The target was a heme-binding protein from Nocardia: MVLTLDEAHAISARIRSRAAKLGARVTVAVVDEGGHVRVLDRMDGAPPLSARIAPAKAAGVALFHRDGGELQQLQKAWPALFDRIDRLSPAPIVVGAGSRLIRRDGVVLGAVAVSGGRPEQDDECAEFGLATSRSTPDAA

The starting binder was an antibody Fv, comprising heavy-chain and light-chain variable domains: VH: EVQLVESGGGLVQPGGSLRLSCAASGFTFSNYYMHWVRQAPGKGLEWVASIKKFFGLIYYADSVKGRFTISADTSKNTAYLQMNSLRAEDTAVYYCARNNDDSSPYAIAYWGQGTLVTVSS VL: DIQMTQSPSSLSASVGDRVTITCRASQSISYSVAWYQQKPGKAPKLLIYSSFRLQSGVPSRFSGSRSGTDFTLTISSLQPEDFATYYCQQTNSNGIVTFGQGTKVEIK

Predicted structure:
Amino acid sequence: MVLTLDEAHAISARIRSRAAKLGARVTVAVVDEGGHVRVLDRMDGAPPLSARIAPAKAAGVALFHRDGGELQQLQKAWPALFDRIDRLSPAPIVVGAGSRLIRRDGVVLGAVAVSGGRPEQDDECAEFGLATSRSTPDAA
Amino acid sequence: EVQLVESGGGLVQPGGSLRLSCAASGFTFSNYYMHWVRQAPGKGLEWVASIKKFFGLIYYADSVKGRFTISADTSKNTAYLQMNSLRAEDTAVYYCARNNDDSSPYAIAYWGQGTLVTVSS
Amino acid sequence: DIQMTQSPSSLSASVGDRVTITCRASQSISYSVAWYQQKPGKAPKLLIYSSFRLQSGVPSRFSGSRSGTDFTLTISSLQPEDFATYYCQQTNSNGIVTFGQGTKVEIK
């Protein structure tokens, strides 16, 4: 089971729609279970650095199998580990809000991350992008 | 099937101690957040403490910090709440609970039946 | 710590009514909000997680939404079995869990 490109684009589209509603200009990164980029969409006006931060946040979630919020808790508990993680990881890792696991039927398919807004905006966007069709309200 | 069964509640005098147990079955204990959540009679839900044993993560509500200790014994698949220096305001039904899964780690999906702790003279 | 303020504290409604319960976080939060139903003498039951997502086995008349620090639980068509108290809940980056004070829904 793998995350298809079409599914990754759908996640990105929902995120970018919510970001626009919030007045935020963001970059969305969707990565596979190994932390490799499937989709990287930078909205017009999103800060250039967000194009590097979003995939790094998503890679951290994918490689740890933990959402960004839990990674923040782990970073606070074990700061020495996270000070060294870039040297141990095959890809850059950033810990921060706005990054979530993509899981289907108990299987990790990858991760999504959002950068460029305030931390809470990035997280709201990521959360909305992963809402399911059965329980997904159209927030527009 | 996930099951959580609390035990150890009862009547205790102020200043006394009790140890609550939460026997868990149907899952690998150490990889989940285990919570104690209490509810005083006629009142709302109040979180007390959490443990995720695998990562050594332990958290307490300010109202119990220094008096209560959460722990877990993976060999017995059991979480514990040691309650010391009990006060009248600690009177509540105490629920043991577990988080949903890795994709929703902060949602509390599984709850025990609760055990009543009464602190009075 | 983040405080979660629910409104209203109670409401009365008829079967078939649309019911909305709001929970406001005292500051911006980076994590999911969950919603619970509790009937008298029973443990809470998870309804909504990650602000929007319906828990398995929960009827589709329940839905959740989020706008900034405002979170909403909606029951699109109230049923007799929906008489209960409802709570929102968040967890912050320090692992602190906070519940709202609850909303009692009474069926006329």
């Amino acid at each position: 089971m793998v995350l298809t490109l079409d599914e990754a684009h759908a996640i990105s589209a929902r995120i970018r729609s919510r970001a626009a509603k919030l007045g935020a200009r963001v970059t969305v990164a969707v990565v596979d279970e190994g932390g490799h980029v499937r989709v990287l969409d930078r909205m017009d006006g999103a800060p250039p650095l967000s194009a590097r931060i979003a995939p790094a946040k998503a890679a951290g979630v994918a490689l740890f199998h933990r959402d960004g919020g839990e990674l923040q808790q782990l970073q606070k508990a074990w700061p020495a580990l996270f000070d060294r993680i870039d040297r141990l990881s095959p890809a850059p890792i950033v810990v921060g809000a706005g990054s979530r696991l993509i899981r289907r039927d108990g299987v990790v398919l990858g991760a999504v991350a959002v950068s460029g807004g305030r931390p809470e905006q990035d997280d709201e966007c990521a959360e909305f992008g992963l809402a399911t069709s059965r329980s997904t309200p159209d927030a527009a | 099937e996930v099951q959580l069964v609390e035990s150890g509640g009862g009547l205790v005098q102020p200043g006394g101690s009790l140890r609550l147990s939460c026997a868990a079955s149907g899952f690998t204990f150490s990889n989940y957040y285990m919570h104690w959540v209490r509810q005083a009679p006629g009142k709302g839900l109040e979180w007390v403490a959490s443990i995720k044993k695998f990562f050594g993560l332990i958290y307490y509500a300010d109202s119990v910090k220094g008096r209560f200790t959460i722990s877990a014994d993976t060999s017995k698949n059991t979480a514990y709440l040691q309650m010391n220096s009990l006060r009248a305001e600690d009177t509540a039904v105490y629920y043991c609970a577990r988080n949903n899964d890795d994709s929703s780690p902060y949602a509390i999906a599984y709850w025990g039946q609760g055990t009543l702790v009464t602190v009075s003279s | 710590d983040i405080q979660m303020t629910q409104s209203p504290s109670s409401l009365s409604a008829s079967v078939g009514d649309r019911v909305t319960i709001t929970c406001r976080a005292s500051q911006s939060i980076s994590y999911s909000v969950a919603w619970y139903q509790q009937k008298p003498g029973k443990a809470p039951k998870l309804l909504i997680y990650s602000s929007f997502r319906l828990q398995s086995g929960v009827p589709s008349r329940f839905s959740g939404s989020r706008s900034g620090t405002d979170f909403t639980l909606t029951i699109s068509s109230l049923q007799p079995e929906d008489f209960a108290t409802y709570y929102c809940q968040q967890t912050n980056s320090n692992g602190i869990v906070t519940f709202g004070q609850g909303t009692k829904v009474e069926i006329k």

The site spanned the target helices carrying Glu70 and Glu127, the strand carrying Arg100 and Arg103, and nearby loops. Numbering is sequential along each chain, and residues without a heavy-chain or light-chain label belong to the target. All structures, and all gains, losses and ties in binding, were computed rather than measured.

## Mutant 1

With light-chain S51R and F52Y, both in CDR-L2, predicted binding was far weaker than for the starting design. Light-chain Ser51 had hydrogen-bonded to target Glu127, while light-chain Phe52 lay against Glu127, Phe128 and Ala131. The mutant could not be placed reliably on the target, leaving no new contacts to explain the loss.

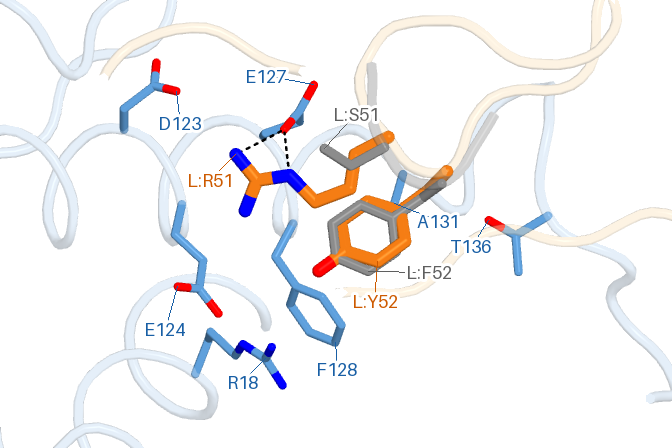
Light-chain S51R and F52Y near target Glu127, Phe128 and Ala131, with old side chains gray, new ones orange and target residues blue. Throughout, dashed lines are the polar contacts of just the one model drawn; the text counts only contacts that most of the models share.

## Mutant 2

Under light-chain S93W and G95M, in CDR-L3, the modelled interface became stronger. Light-chain Trp93 gave up the serine's hydrogen bonds to Lys76 but spread across Gly69, Gln72, Ala97 and Asp123. Light-chain Met95 reached Gly69 and Gln73, where glycine had only grazed the latter. Covering this surface probably outweighed the polar losses, which included a salt bridge from heavy-chain Asp102 to Arg66. Both replacements were carried forward.

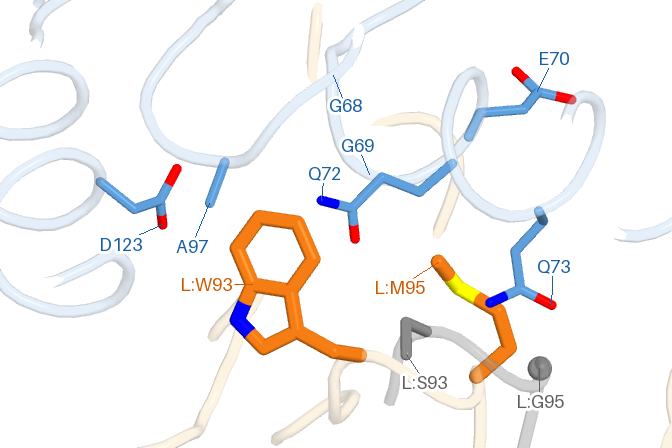
Light-chain S93W and G95M beside target Gly69, Gln72, Gln73 and Ala97.

## Mutant 3

The form carrying heavy-chain D102W and light-chain S50H was predicted to grip the target less tightly. Both original residues had made only marginal contact. In CDR-H3, heavy-chain Trp102 now met His65, Arg66 and Arg103, and light-chain His50 hydrogen-bonded to Arg100. The binder also shifted, suggesting that the larger side chains fitted only at some cost to its overall placement.

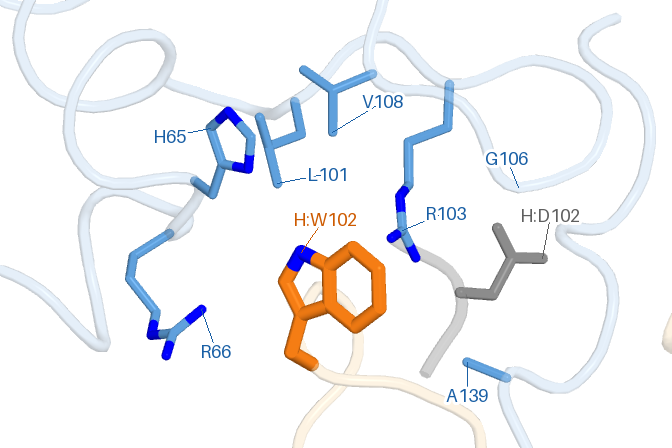
Heavy-chain D102W near target His65, Arg66 and Arg103, with the old binder superimposed on the new pose.

## Mutant 4

Versus the running best, the mutant with heavy-chain F55M and L57Y, in CDR-H2, was expected to be much the weaker binder. Heavy-chain Phe55 had rested against Arg66 and Leu74, with a backbone hydrogen bond to Trp78; methionine retained only Arg66. Heavy-chain Tyr57 hydrogen-bonded to Arg66, where leucine had brushed Gln73, Leu74 and Ala77. The new bond apparently could not repay the lost hydrophobic contact.

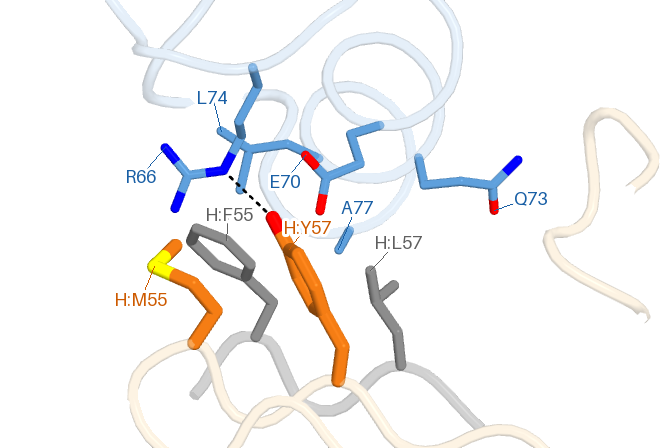
Heavy-chain F55M and L57Y beside target Arg66 and Leu74.

## Mutant 5

Computed binding after light-chain Y31G and R53N was stronger. In CDR-L1, light-chain Gly31 lost the tyrosine's contacts with Gly69, but its backbone hydrogen-bonded to Asp123 as well as Arg100. Light-chain Ser30 also settled against Asp123, so removing the ring may have let the loop approach more closely. Light-chain Asn53 bonded to the backbone of Thr132, which arginine had scarcely reached. Both replacements were kept, their separate contributions unresolved.

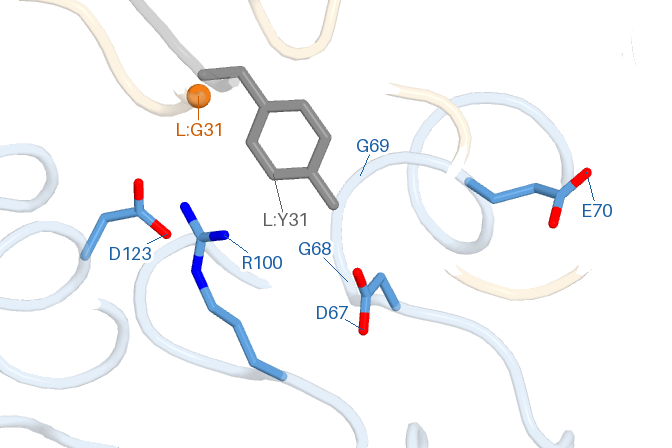
Light-chain Y31G near target Gly69, Arg100 and Asp123.

## Mutant 6

Against the running best, light-chain I29D and F52L lost heavily on predicted binding. Light-chain Asp29 made no lasting contact, whereas isoleucine had grazed Glu120. Light-chain Leu52 kept most of the ring's neighbours but exchanged Thr136 for a backbone bond to Ser135. The backbone bonds of light-chain Gly31 disappeared, perhaps because a charge in place of a hydrophobic residue unsettled CDR-L1.

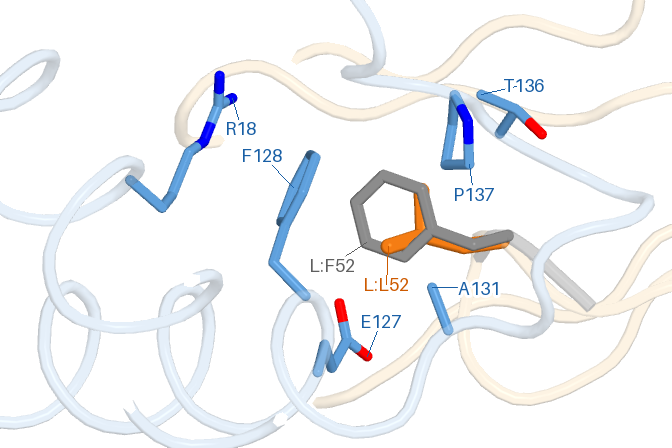
Light-chain F52L beside target Glu127, Phe128, Ala131 and Thr136.

## Mutant 7

Modelled binding strength with light-chain S28G and G31A was lower than for the running best. Light-chain Gly28 lost the serine's contact with Glu120. Light-chain Ala31 kept the backbone bond to Arg100 but not that to Asp123. Even a methyl group may have hindered this close approach, although either replacement could have caused the decline.

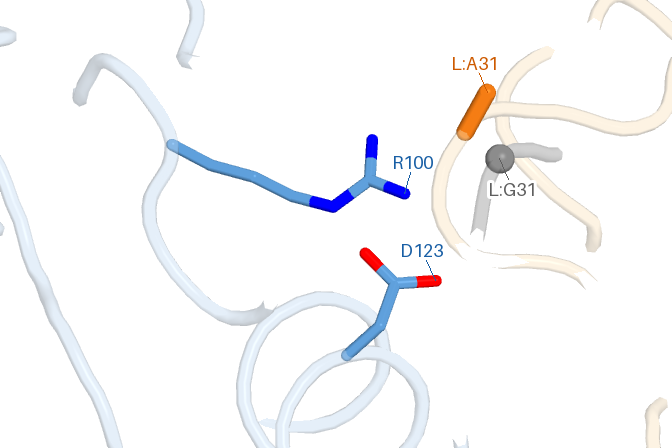
Light-chain G31A beside target Arg100 and Asp123.

## Mutant 8

Under heavy-chain S103Y and light-chain S51H, the predicted interface became much weaker. Heavy-chain Tyr103 traded the serine's hydrogen bond to Arg103 for contact with His65, Leu101, Arg103 and Val108. Light-chain His51 still bonded to Glu127, but light-chain Phe52 lost touch with that glutamate, and the salt bridge from heavy-chain Asp102 to Arg103 broke. The added bulk seemed to displace useful neighbours.

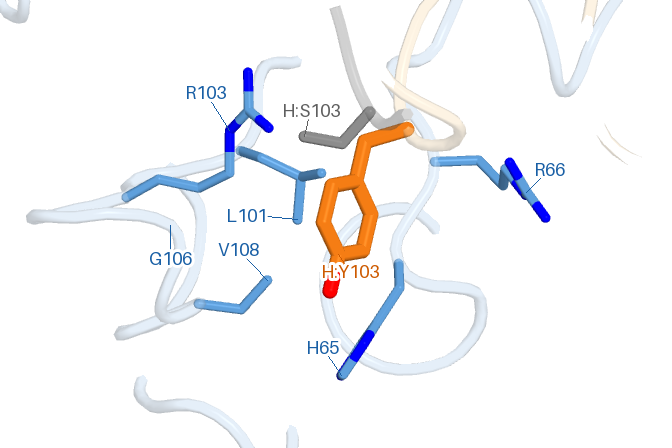
Heavy-chain S103Y among target His65, Leu101, Arg103 and Val108.

## Mutant 9

The form with heavy-chain Y33F and light-chain G31A was computed to hold the target less tightly. Without its hydroxyl, heavy-chain residue 33, in CDR-H1, could no longer hydrogen-bond to Glu70. Light-chain Ala31 again lacked the backbone bond to Asp123. That recurring loss supported a preference for glycine, though alanine was never tested alone.

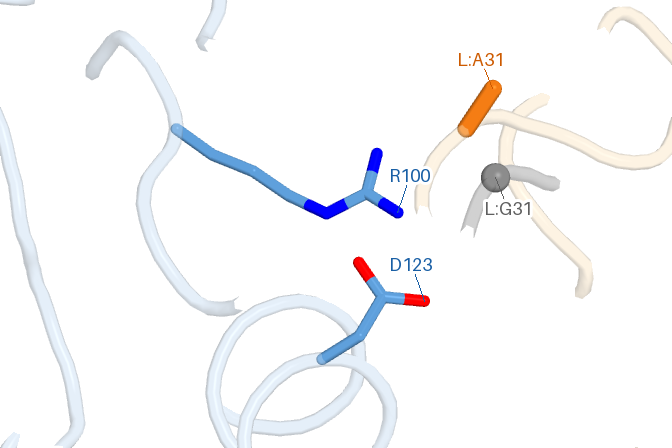
Light-chain G31A with target Arg100 and Asp123.

## Mutant 10

The light-chain F52W and N53Y mutant was predicted to bind far more weakly than the running best. Light-chain Trp52 remained against Glu127, Phe128 and Ala131 but lost Thr136. Light-chain Tyr53 bonded to the backbones of Leu130 and Ala131 instead of Thr132, and reached Arg134. Adjacent large rings may have fitted poorly, but the contacts did not explain so large a loss.

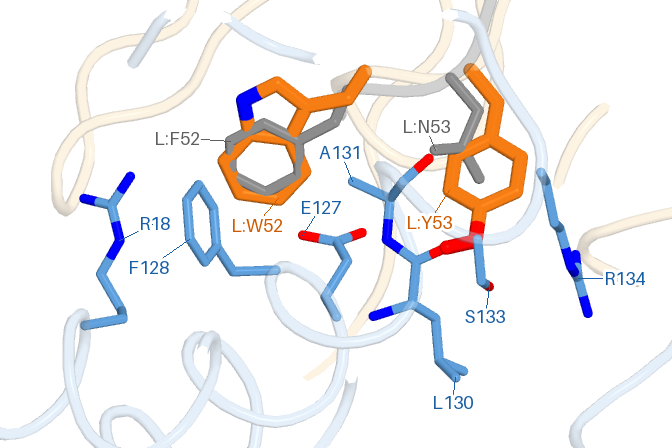
Light-chain F52W and N53Y near target Phe128, Leu130, Ala131 and Arg134.

## Mutant 11

Expected binding after heavy-chain F55Y and light-chain S51G was weaker. Heavy-chain Tyr55 gained a hydrogen bond to Arg66 and stayed against Leu74, but lost the phenylalanine's contacts with Glu70 and Trp78. A hydroxyl may have suited this partly hydrophobic patch poorly. Light-chain Gly51, having no side chain, forfeited the serine's bond to Glu127.

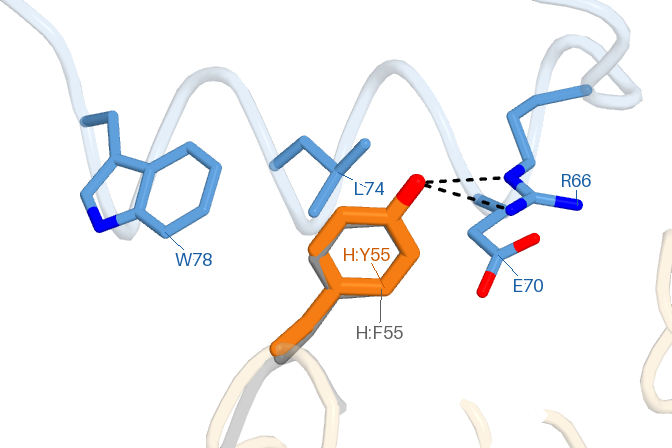
Heavy-chain F55Y among target Arg66, Glu70, Leu74 and Trp78.

## Mutant 12

Against the running best, light-chain I29W and F52V lost on computed binding. Light-chain Trp29, like isoleucine, only skimmed Glu120. Light-chain Val52 retained Ala131 but lost Glu127, Phe128 and Thr136. The short, branched side chain probably could not span the helix surface that the ring had covered.

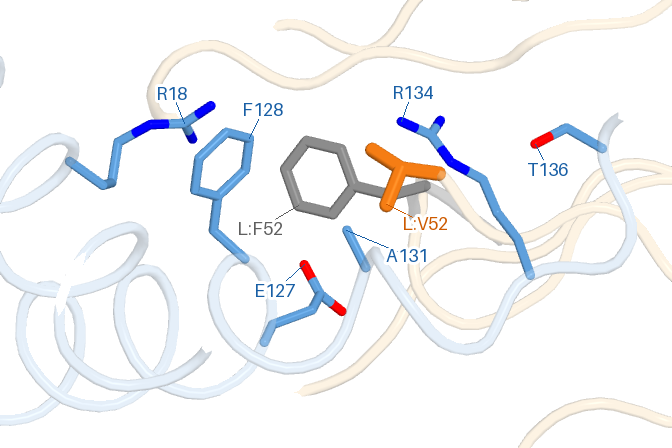
Light-chain F52V near target Glu127, Phe128, Ala131 and Thr136.

## Mutant 13

Predicted binding strength with heavy-chain P105F and light-chain F52Y was higher than for the running best. Heavy-chain Phe105 lay against Gly68 and Arg100, where proline had made no stable contact; aromatic faces often pair well with arginine. Light-chain Tyr52 lost Thr136 but kept Glu127, Phe128 and Ala131 and added a hydrogen bond to Arg18. Light-chain Ser32 also gained bonds to Arg100 and Glu127.

Both replacements were carried forward. The result suggested that S51R had been the liability in mutant 1, although the backgrounds differed.

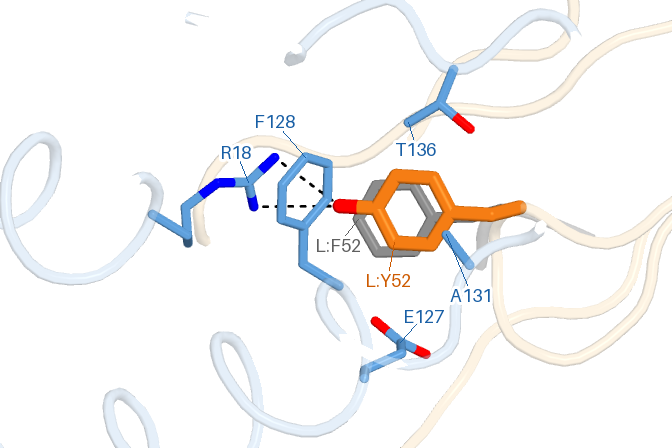
Light-chain F52Y beside target Arg18, Glu127, Phe128 and Ala131.

## Mutant 14

Under heavy-chain Y33W and F105L, the modelled interface was about as strong as before. Heavy-chain Trp33 only grazed Glu70, against which tyrosine had rested, and heavy-chain Leu105 exchanged the ring's contacts for light touches on Asp67 and Arg100. The thinner contacts did not explain the tie, which cautioned against crediting the previous gain to heavy-chain Phe105 alone. The running best was retained.

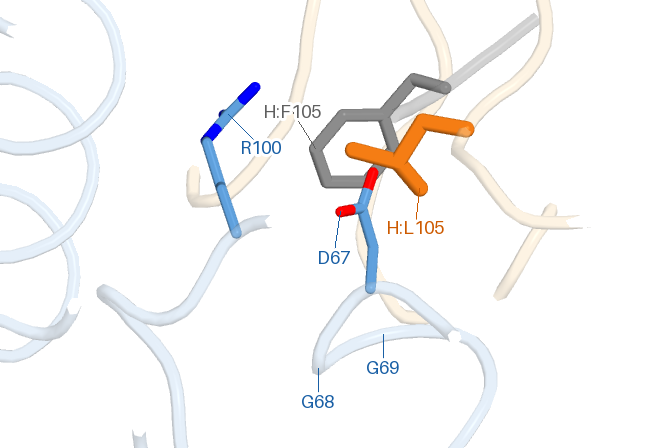
Heavy-chain F105L near target Asp67, Gly68 and Arg100.

## Mutant 15

The form with heavy-chain F54I and light-chain S51T was predicted to grip about as tightly as the running best. Heavy-chain Phe54 had merely brushed Arg66, so isoleucine's lack of contact probably cost little. Light-chain Thr51 preserved the hydrogen bond to Glu127 and nestled against it, consistent with a preference for a small hydroxyl-bearing residue. Neither replacement was adopted.

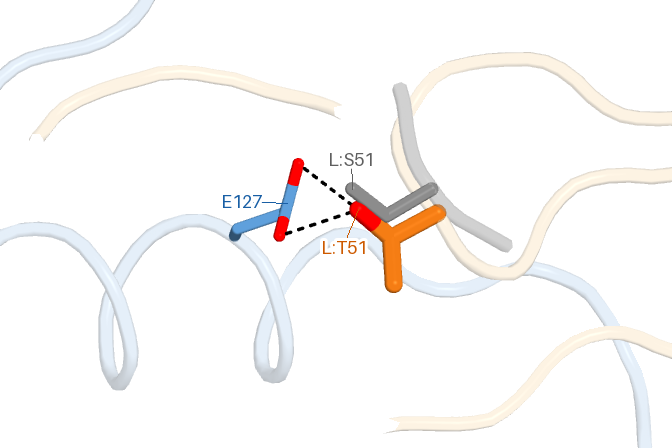
Light-chain S51T beside target Glu127.

## Mutant 16

Versus the running best, the mutant with heavy-chain Y33L and light-chain Y52Q was expected to be the weaker binder. Heavy-chain Leu33 lost contact with Glu70. Light-chain Gln52 kept Ala131 and made backbone bonds to Thr132 and Ser133, but surrendered Arg18, Glu127 and Phe128. A flexible polar side chain was apparently a poor substitute for the ring.

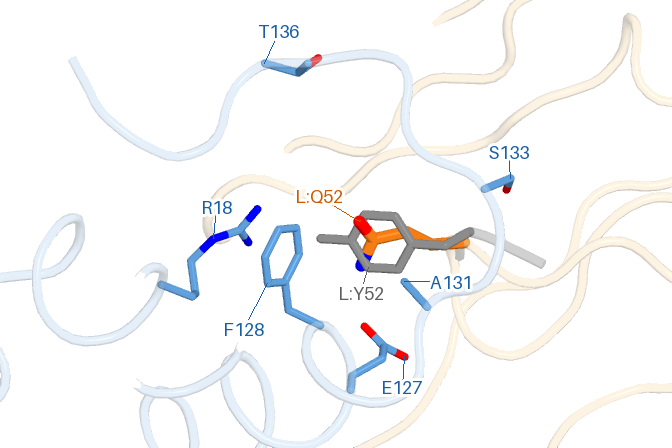
Light-chain Y52Q near target Arg18, Glu127, Phe128, Ala131 and Ser133.

## Mutant 17

Computed binding after heavy-chain S103F and light-chain S32N was much weaker. Heavy-chain Phe103 pressed against Leu101 and Arg103, where serine had made little contact. Light-chain Asn32 kept the bond to Arg100 but lost that to Glu127, and light-chain Met95 left Gly69. As in mutant 8, a ring at heavy-chain position 103 accompanied losses elsewhere, possibly through crowding.

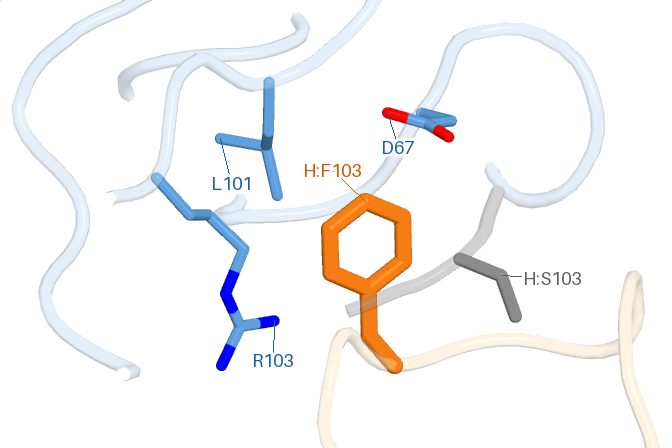
Heavy-chain S103F near target Leu101 and Arg103, with the old binder superimposed on the new pose.

## What the predictions favored

The best design overall was mutant 13, which combined heavy-chain P105F with light-chain Y31G, F52Y, R53N, S93W and G95M. Its interface was modelled with confidence, and its predicted binding was far stronger than at the start.

Its sequence was: VH: EVQLVESGGGLVQPGGSLRLSCAASGFTFSNYYMHWVRQAPGKGLEWVASIKKFFGLIYYADSVKGRFTISADTSKNTAYLQMNSLRAEDTAVYYCARNNDDSSFYAIAYWGQGTLVTVSS VL: DIQMTQSPSSLSASVGDRVTITCRASQSISGSVAWYQQKPGKAPKLLIYSSYNLQSGVPSRFSGSRSGTDFTLTISSLQPEDFATYYCQQTNWNMIVTFGQGTKVEIK

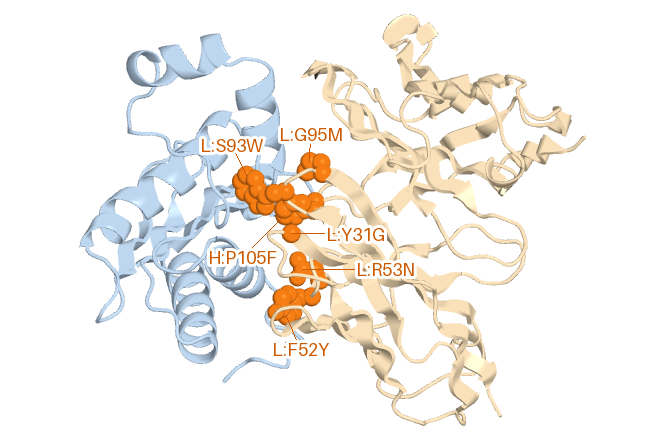
The final complex, with the target pale blue, the binder pale orange and side chains differing from the start shown as orange spheres.

The predictions favored large hydrophobic side chains over target Gly69 and its neighbours, supplied by light-chain Trp93 and Met95. Heavy-chain Phe55 suited the patch around Leu74 and Trp78, and light-chain Tyr52 covered Glu127, Phe128 and Ala131 while bonding to Arg18. Around Arg100, Asp123 and Glu127, small light-chain residues were preferred: glycine at 31, serine at 32, and serine or threonine at 51. Light-chain Asn53 suited the Thr132 backbone. Salt bridges from heavy-chain Lys52 to Glu70 and light-chain Arg66 to Glu127 were present in both the starting and final designs, but were never varied.

Because replacements came in pairs, these preferences remained inferences. The predictions tolerated substitutions at heavy-chain 54 and 105, but weighed against large rings at heavy-chain 102 and 103, bulk or no side chain at light-chain 51, and nonaromatic residues at light-chain 52. Added contacts were generally unhelpful when they came at the expense of a neighbouring residue's fit.